# Designing a minibinder against a Streptomyces TOBE domain-containing protein

The target is a TOBE domain-containing protein from Streptomyces.

Target sequence: MDPWLASFVGDAVFVPGTADKDVATTALGRIPLAAAPAGRREGLVFLRPEQLRLAEPDGADAEGVVTDVRFFGHDALVTVAVAGLDEPVDIRTAAPLRVEPGRRVGVRLTGEATLHPGTA

Starting binder sequence: SRELERIEARLSLILERLFDLLEEVAALAMEEGSKELTEIADELTDIYKRIKRIKNRVRAEIRRRAAQQ

In silico complex, binder last:
């Protein structure tokens, strides 16, 4: 991948999650797992920015505050500080958009994720 | 500066490549039930986070210089 293109992709996040069958529960919400572990499992859920969506705060599984917005032609990278997470998350979305730093937003997950069964 | 922007972009590419590798190692660790691969994935995760912090410092410097103009 061209380094310039990688700049607007955003950074992935690793969130603690608990898996029950084929669904993990995290501070960002619930998300299906590509491979279901046997029984209950704790681990890290690996999420790419394109797996997150901006939503209205009232209808979302997670709520946060926008800390940064960067524009890349028809796309934008929105950084959100989410309650319950130590680091902000990057969300890729289409531009134009009507969000600015300081605004409260909801966060919703899409797609499937990978669970890392880590010990730490 | 254009140089710092290019450095930030290269750090973003490194992070993207590292995440792809991390997903592969983590998936294999889970599939095999391997403690060693799990520990390797944990270390790669820590490295990812450190590089991300470095990239954030580069971005902060870019913003600082822009504010001085």
């Amino acid at each position: 991948m061209d380094p310039w293109l990688a700049s607007f992709v955003g950074d992935a996040v690793f969130v603690p999650g608990t898996a029950d069958k084929d669904v993990a529960t995290t501070a960002l919400g619930r998300i299906p797992l590509a491979a279901a572990p046997a029984g209950r499992r704790e681990g890290l859920v690996f999420l790419r920015p394109e797996q997150l969506r901006l939503a209205e705060p009232d209808g979302a599984d997670a709520e946060g505050v926008v800390t940064d917005v960067r524009f890349f032609g028809h796309d934008a990278l929105v950084t959100v500080a989410v309650a319950g997470l130590d680091e902000p998350v990057d969300i890729r979305t289409a531009a134009p958009l009507r969000v600015e730093p300081g605004r409260r937003v909801g966060v919703r997950l899409t797609g499937e994720a990978t669970l890392h069964p880590g010990t730490a | 500066s254009r140089e710092l922007e290019r450095i930030e972009a290269r750090l973003s590419l490194i992070l993207e490549r590292l995440f792809d590798l991390l997903e592969e190692v983590a998936a294999l660790a889970m599939e095999e039930g391997s403690k060693e691969l799990t520990e390797i994935a944990d270390e790669l995760t820590d490295i990812y986070k450190r590089i991300k912090r470095i990239k954030n410092r580069v971005r902060a410097e870019i913003r600082r210089r822009a504010a001085q103009q």

All structures and outcomes here are computed predictions, unverified by experiment.

## Mutant 1

Problem: What does L15K, in the binder's first helix, do to the starting design?

Solution: Predicted binding is about the same. Leucine only grazes target D11, whereas lysine forms a salt bridge with it and hydrogen-bonds to the target's G10 backbone. These bonds bring no net gain, so the starting design remains the current lead.

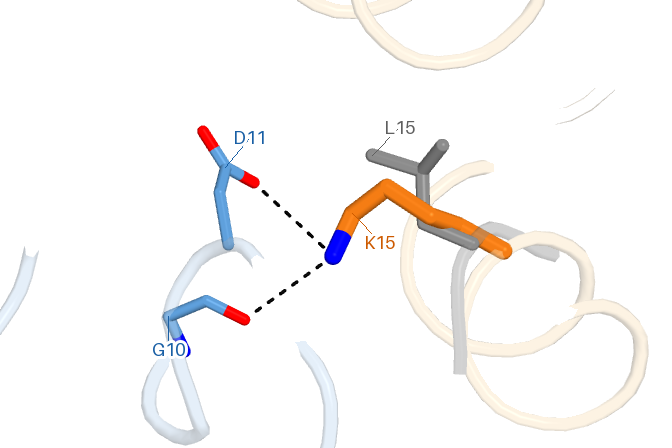
L15K near target G10 and D11, with the old side chain gray, the new one orange and target residues blue. The close-ups each come from a single predicted structure, whose polar contacts are dashed; the text goes by what most predictions agree on, which may be fewer bonds.

## Mutant 2

Problem: How does R10Y, also in the first helix, fare?

Solution: It is computed to be neutral. Tyrosine rests against target P3, where arginine has no lasting contact, but binder M30 lets go of target L115. Arginine stays.

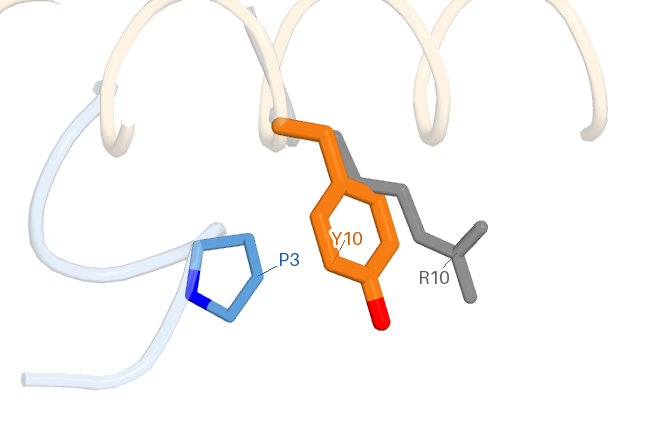
R10Y near target P3.

## Mutant 3

Problem: What follows from R59K in the second helix?

Solution: The model sees little difference. Arginine lies against the like-charged target R70, while lysine holds no steady contact. Any relief from repulsion may be offset by lost packing. The replacement is set aside.

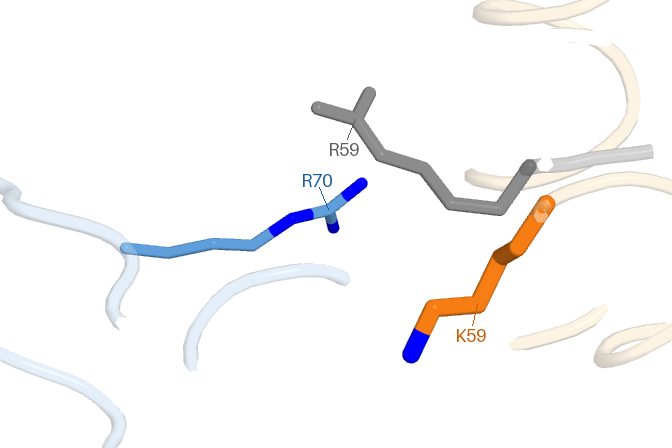
R59K near target R70.

## Mutant 4

Problem: How does E8V+T45I, one replacement in each helix, compare?

Solution: The pair is predicted to improve binding and becomes the current lead. Threonine touches target F14; the larger, nonpolar isoleucine also reaches target L44, F46 and H116. Valine gives up binder E8's salt bridge with target R70. Better filling of a hydrophobic patch is the likely explanation, though neither replacement is tested alone.

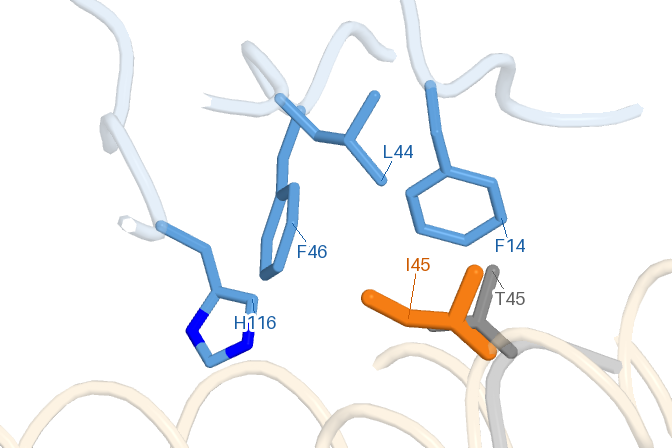
T45I among target F14, L44, F46 and H116.

## Mutant 5

Problem: Does T38V, in the second helix, change anything?

Solution: It is expected neither to help nor to hurt. The similarly shaped threonine and valine both lie against target H116, suggesting that the hydroxyl matters little. The current lead stands.

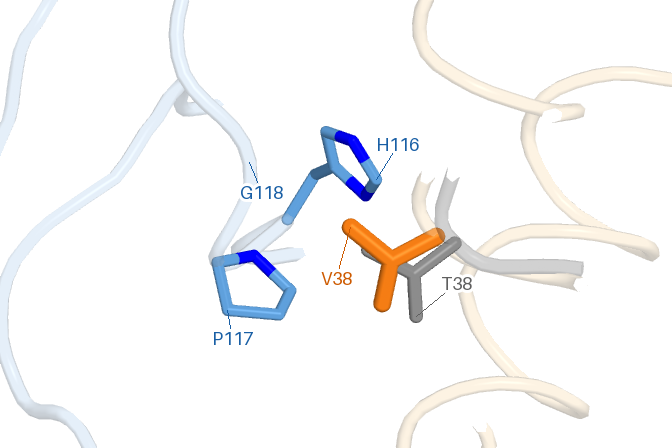
T38V near target H116, P117 and G118.

## Mutant 6

Problem: What happens when D42N removes a charge from the second helix?

Solution: Predicted binding holds steady. Asparagine preserves aspartate's hydrogen bond to target H116 but no longer touches target G118. The charge appears dispensable, although aspartate is retained.

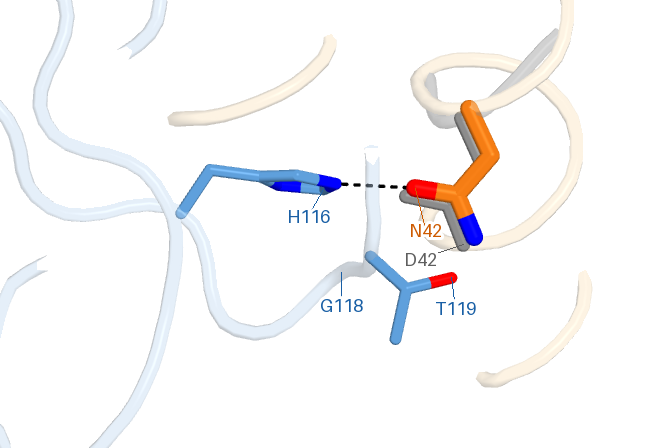
D42N near target H116, G118 and T119.

## Mutant 7

Problem: What comes of adding a leucine to each helix with E16L+A41L?

Solution: The pair is computed to make little difference and is dropped. Binder L16 trades a salt bridge with target R48 for packing on target M1. Binder L41 reaches target F46, where alanine only brushes target H116. Polar links from binder D42 to target H116 and binder K52 to target E87 vanish, so gains and losses may cancel.

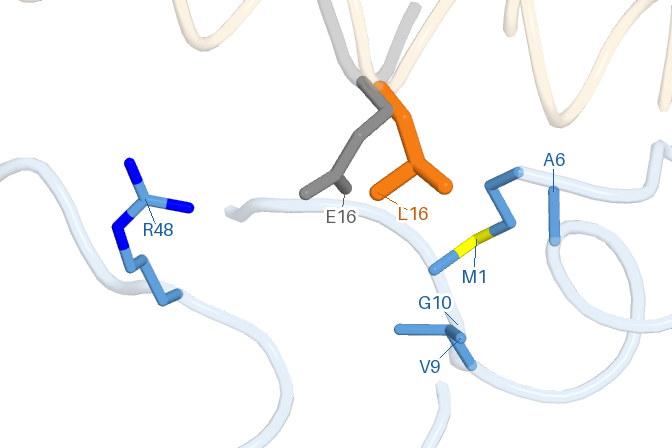
E16L near target M1, A6 and R48.

## Mutant 8

Problem: How does the first helix respond to A9V+L13V?

Solution: By the model, this mutant is about as likely to bind. Binder V9 extends alanine's contact with target P3 to W4 and S7, while the shortened residue 13 leaves target M1 and A6 for P3. Packing seems merely redistributed, and neither replacement is kept.

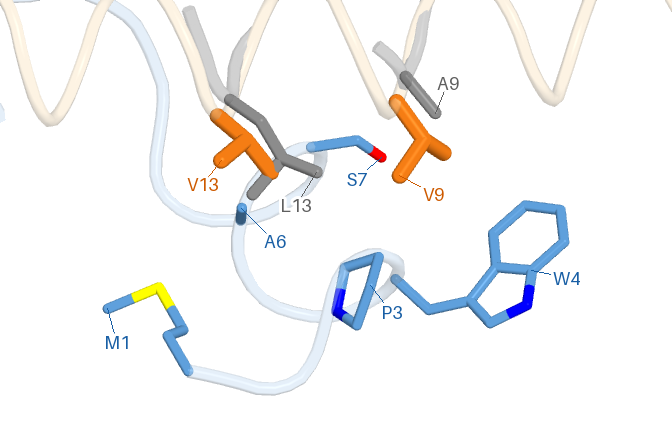
A9V+L13V near target M1, P3, W4, A6 and S7.

## Mutant 9

Problem: What is the effect of F19W+Y48F, which alters an aromatic residue on each helix?

Solution: This mutant is predicted to bind more weakly and is discarded. Tryptophan touches the same target residues as phenylalanine: A12, F14, F46 and R48. Binder F48 still packs on target A12 and F14, but lacks tyrosine's hydroxyl and its hydrogen bond to the A12 backbone. Binder D20 also loses its salt bridge with target R48. Either tryptophan's bulk or the missing hydroxyl could be responsible.

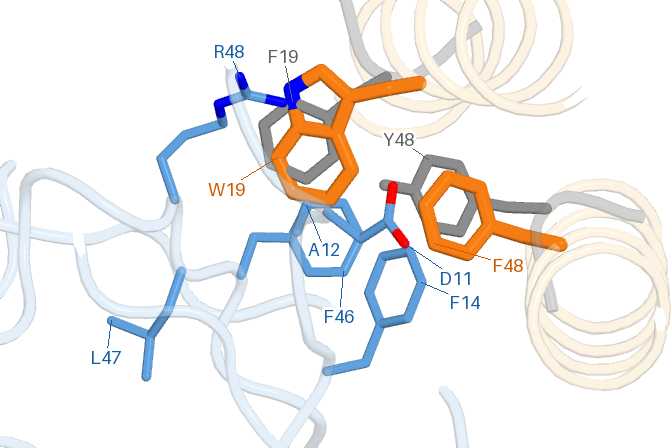
F19W+Y48F near target A12, F14, F46 and R48.

## Mutant 10

Problem: Does M30Y, late in the first helix, matter?

Solution: Predicted binding hardly moves. Methionine skims target L115, whereas tyrosine lies against target A35 and hydrogen-bonds to the target's A36 backbone. These contacts may be too peripheral to count, and methionine stays.

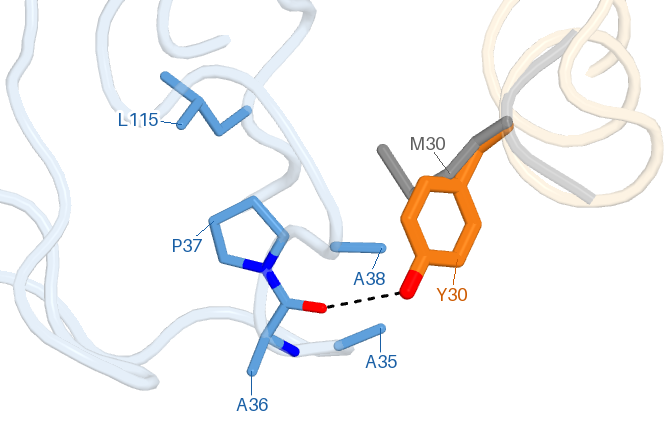
M30Y near target A35, A36 and L115.

## Mutant 11

Problem: What does adding a hydroxyl to the first helix with A26S do?

Solution: The computed effect is negligible. Serine keeps alanine's contact with target F46 and adds a hydrogen bond to target H116, which may only repay the cost of shedding water. Binder K52 also loses its salt bridge with target E87. Alanine remains.

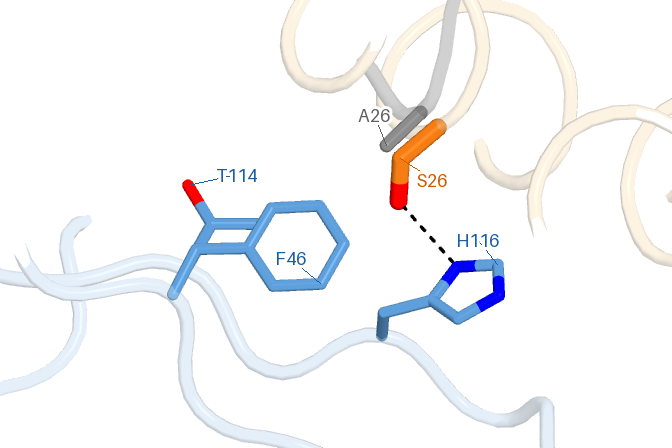
A26S near target F46, T114 and H116.

## Mutant 12

Problem: How does L13R+E39K, which makes both helices more positive, fare?

Solution: It is predicted to bind about as well and is not adopted. Arginine gives up leucine's packing on target M1 and A6, while residue 39 stays clear of the target in either form. As in mutant 8, binder L13 appears nonessential.

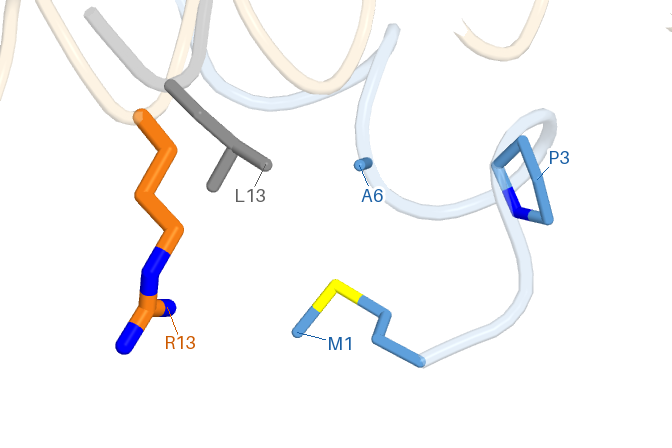
L13R near target M1, P3 and A6.

## Mutant 13

Problem: What happens when F19M+L22A shrinks two side chains in the first helix?

Solution: Expected binding is essentially unchanged. Methionine covers the same target residues as phenylalanine, so a ring seems optional. Alanine keeps leucine's contact with target F46 but loses F14. Binder E23 gains contacts with target F46 and T114, perhaps compensating. The current lead stands.

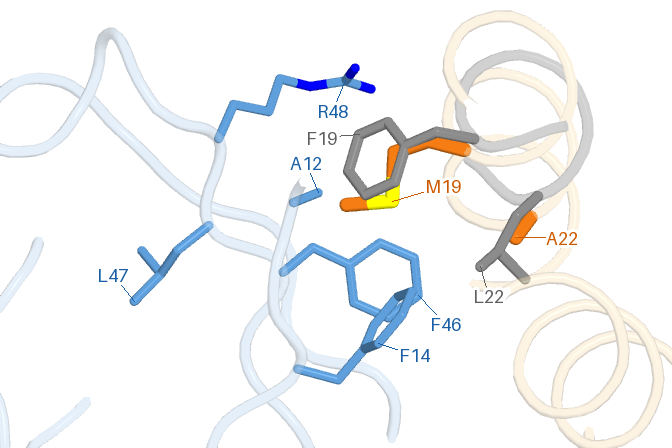
F19M+L22A near target A12, F14, F46 and R48.

## Mutant 14

Problem: How does L22I, exchanging isomers in the first helix, compare?

Solution: It is computed to be favorable and joins the current lead. Both side chains pack on target F14 and F46, so that contact alone does not explain the gain. Isoleucine branches nearer the backbone and may seat the binder better: binder A26 now meets target H116, and binder D42 touches target A120 and hydrogen-bonds to the target's T119 backbone.

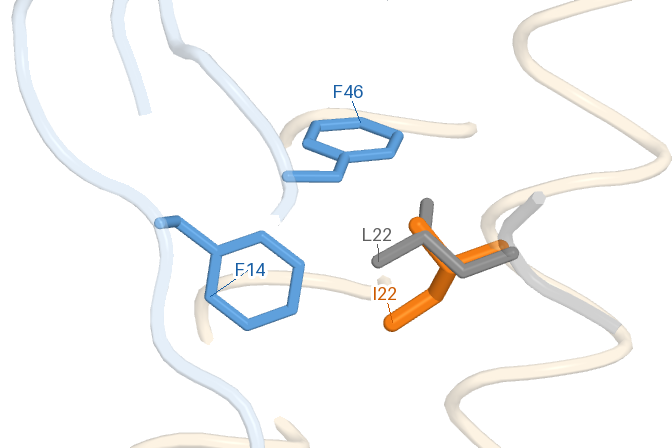
L22I against target F14 and F46.

## Mutant 15

Problem: What follows from E5N+L15F in the first helix?

Solution: The pair is predicted to impair binding severely and is rejected. Asparagine touches target W4, where glutamate has no stable contact. Phenylalanine presses on target D11, which leucine only grazes. Salt bridges from binder K52 to target E87 and binder R59 to target D68 disappear. A bulky ring may suit D11's carboxylate poorly, unlike the lysine tolerated in mutant 1, but E5N could also contribute.

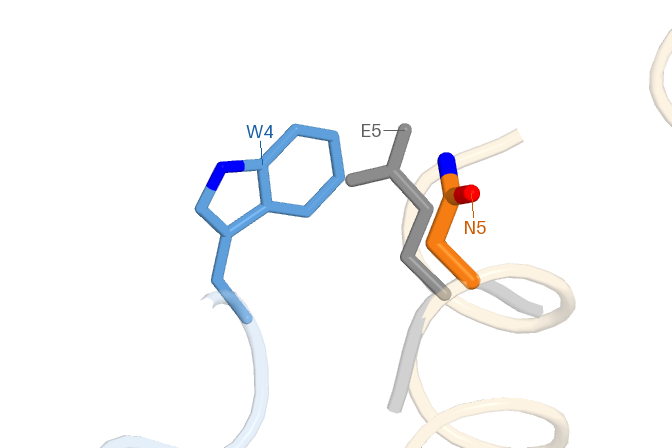
E5N near target W4.

## Mutant 16

Problem: What does placing an acid on each helix with L15E+K52D do?

Solution: This mutant is far less likely to bind, by the model, and is not kept. It has no reliably predicted binding arrangement, so its contacts are unknown. In the current lead, binder L15 and K52 both lie by target D11, and K52 pairs with target E87. Repulsion between acids is plausible, especially since mutants 7 and 11 tolerate losing the E87 salt bridge. Neither replacement can be singled out.

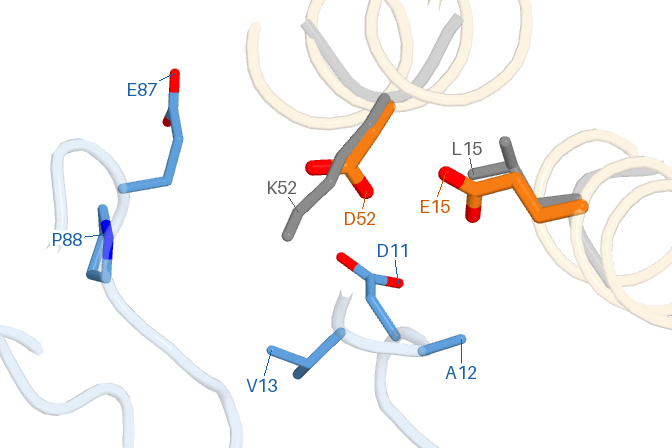
L15E+K52D near target D11 and E87.

## What the predictions favor

The best design carries E8V+L22I+T45I and is predicted to bind far more tightly than the starting design, with a confidently modelled interface.

Final binder sequence: SRELERIVARLSLILERLFDLIEEVAALAMEEGSKELTEIADELIDIYKRIKRIKNRVRAEIRRRAAQQ

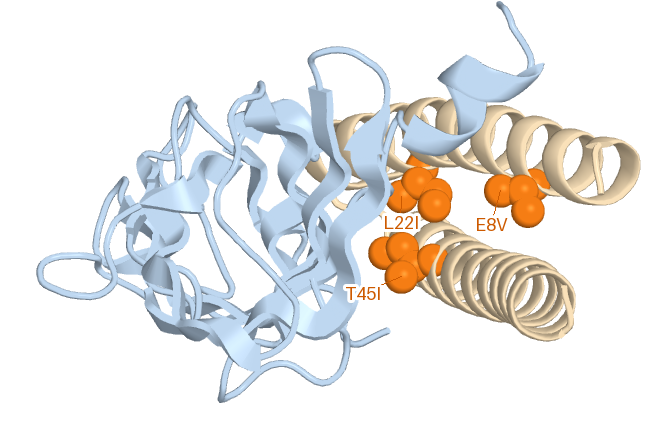
The final complex, with the target pale blue, the binder pale orange and side chains that differ from the start as orange spheres.

The predictions favor nonpolar packing on target F14 and F46 from binder positions 19, 22 and 45. Isoleucine is preferred at 22 and probably at 45, while 19 accepts phenylalanine or, alongside L22A, methionine.

Around this core, the modelled interface uses binder Y48 to hydrogen-bond to the target's A12 backbone, and aspartate or asparagine at binder 42 to meet target H116. Binder D20 and E23 complement target R48, while binder K52, K55 and R59 complement target E87, D11 and D68, respectively.

Extra contacts from binder positions 9, 10, 26 and 30 bring no predicted gain. The combinations to avoid are acids at binder 15 and 52, E5N+L15F and F19W+Y48F, each tested only as a pair.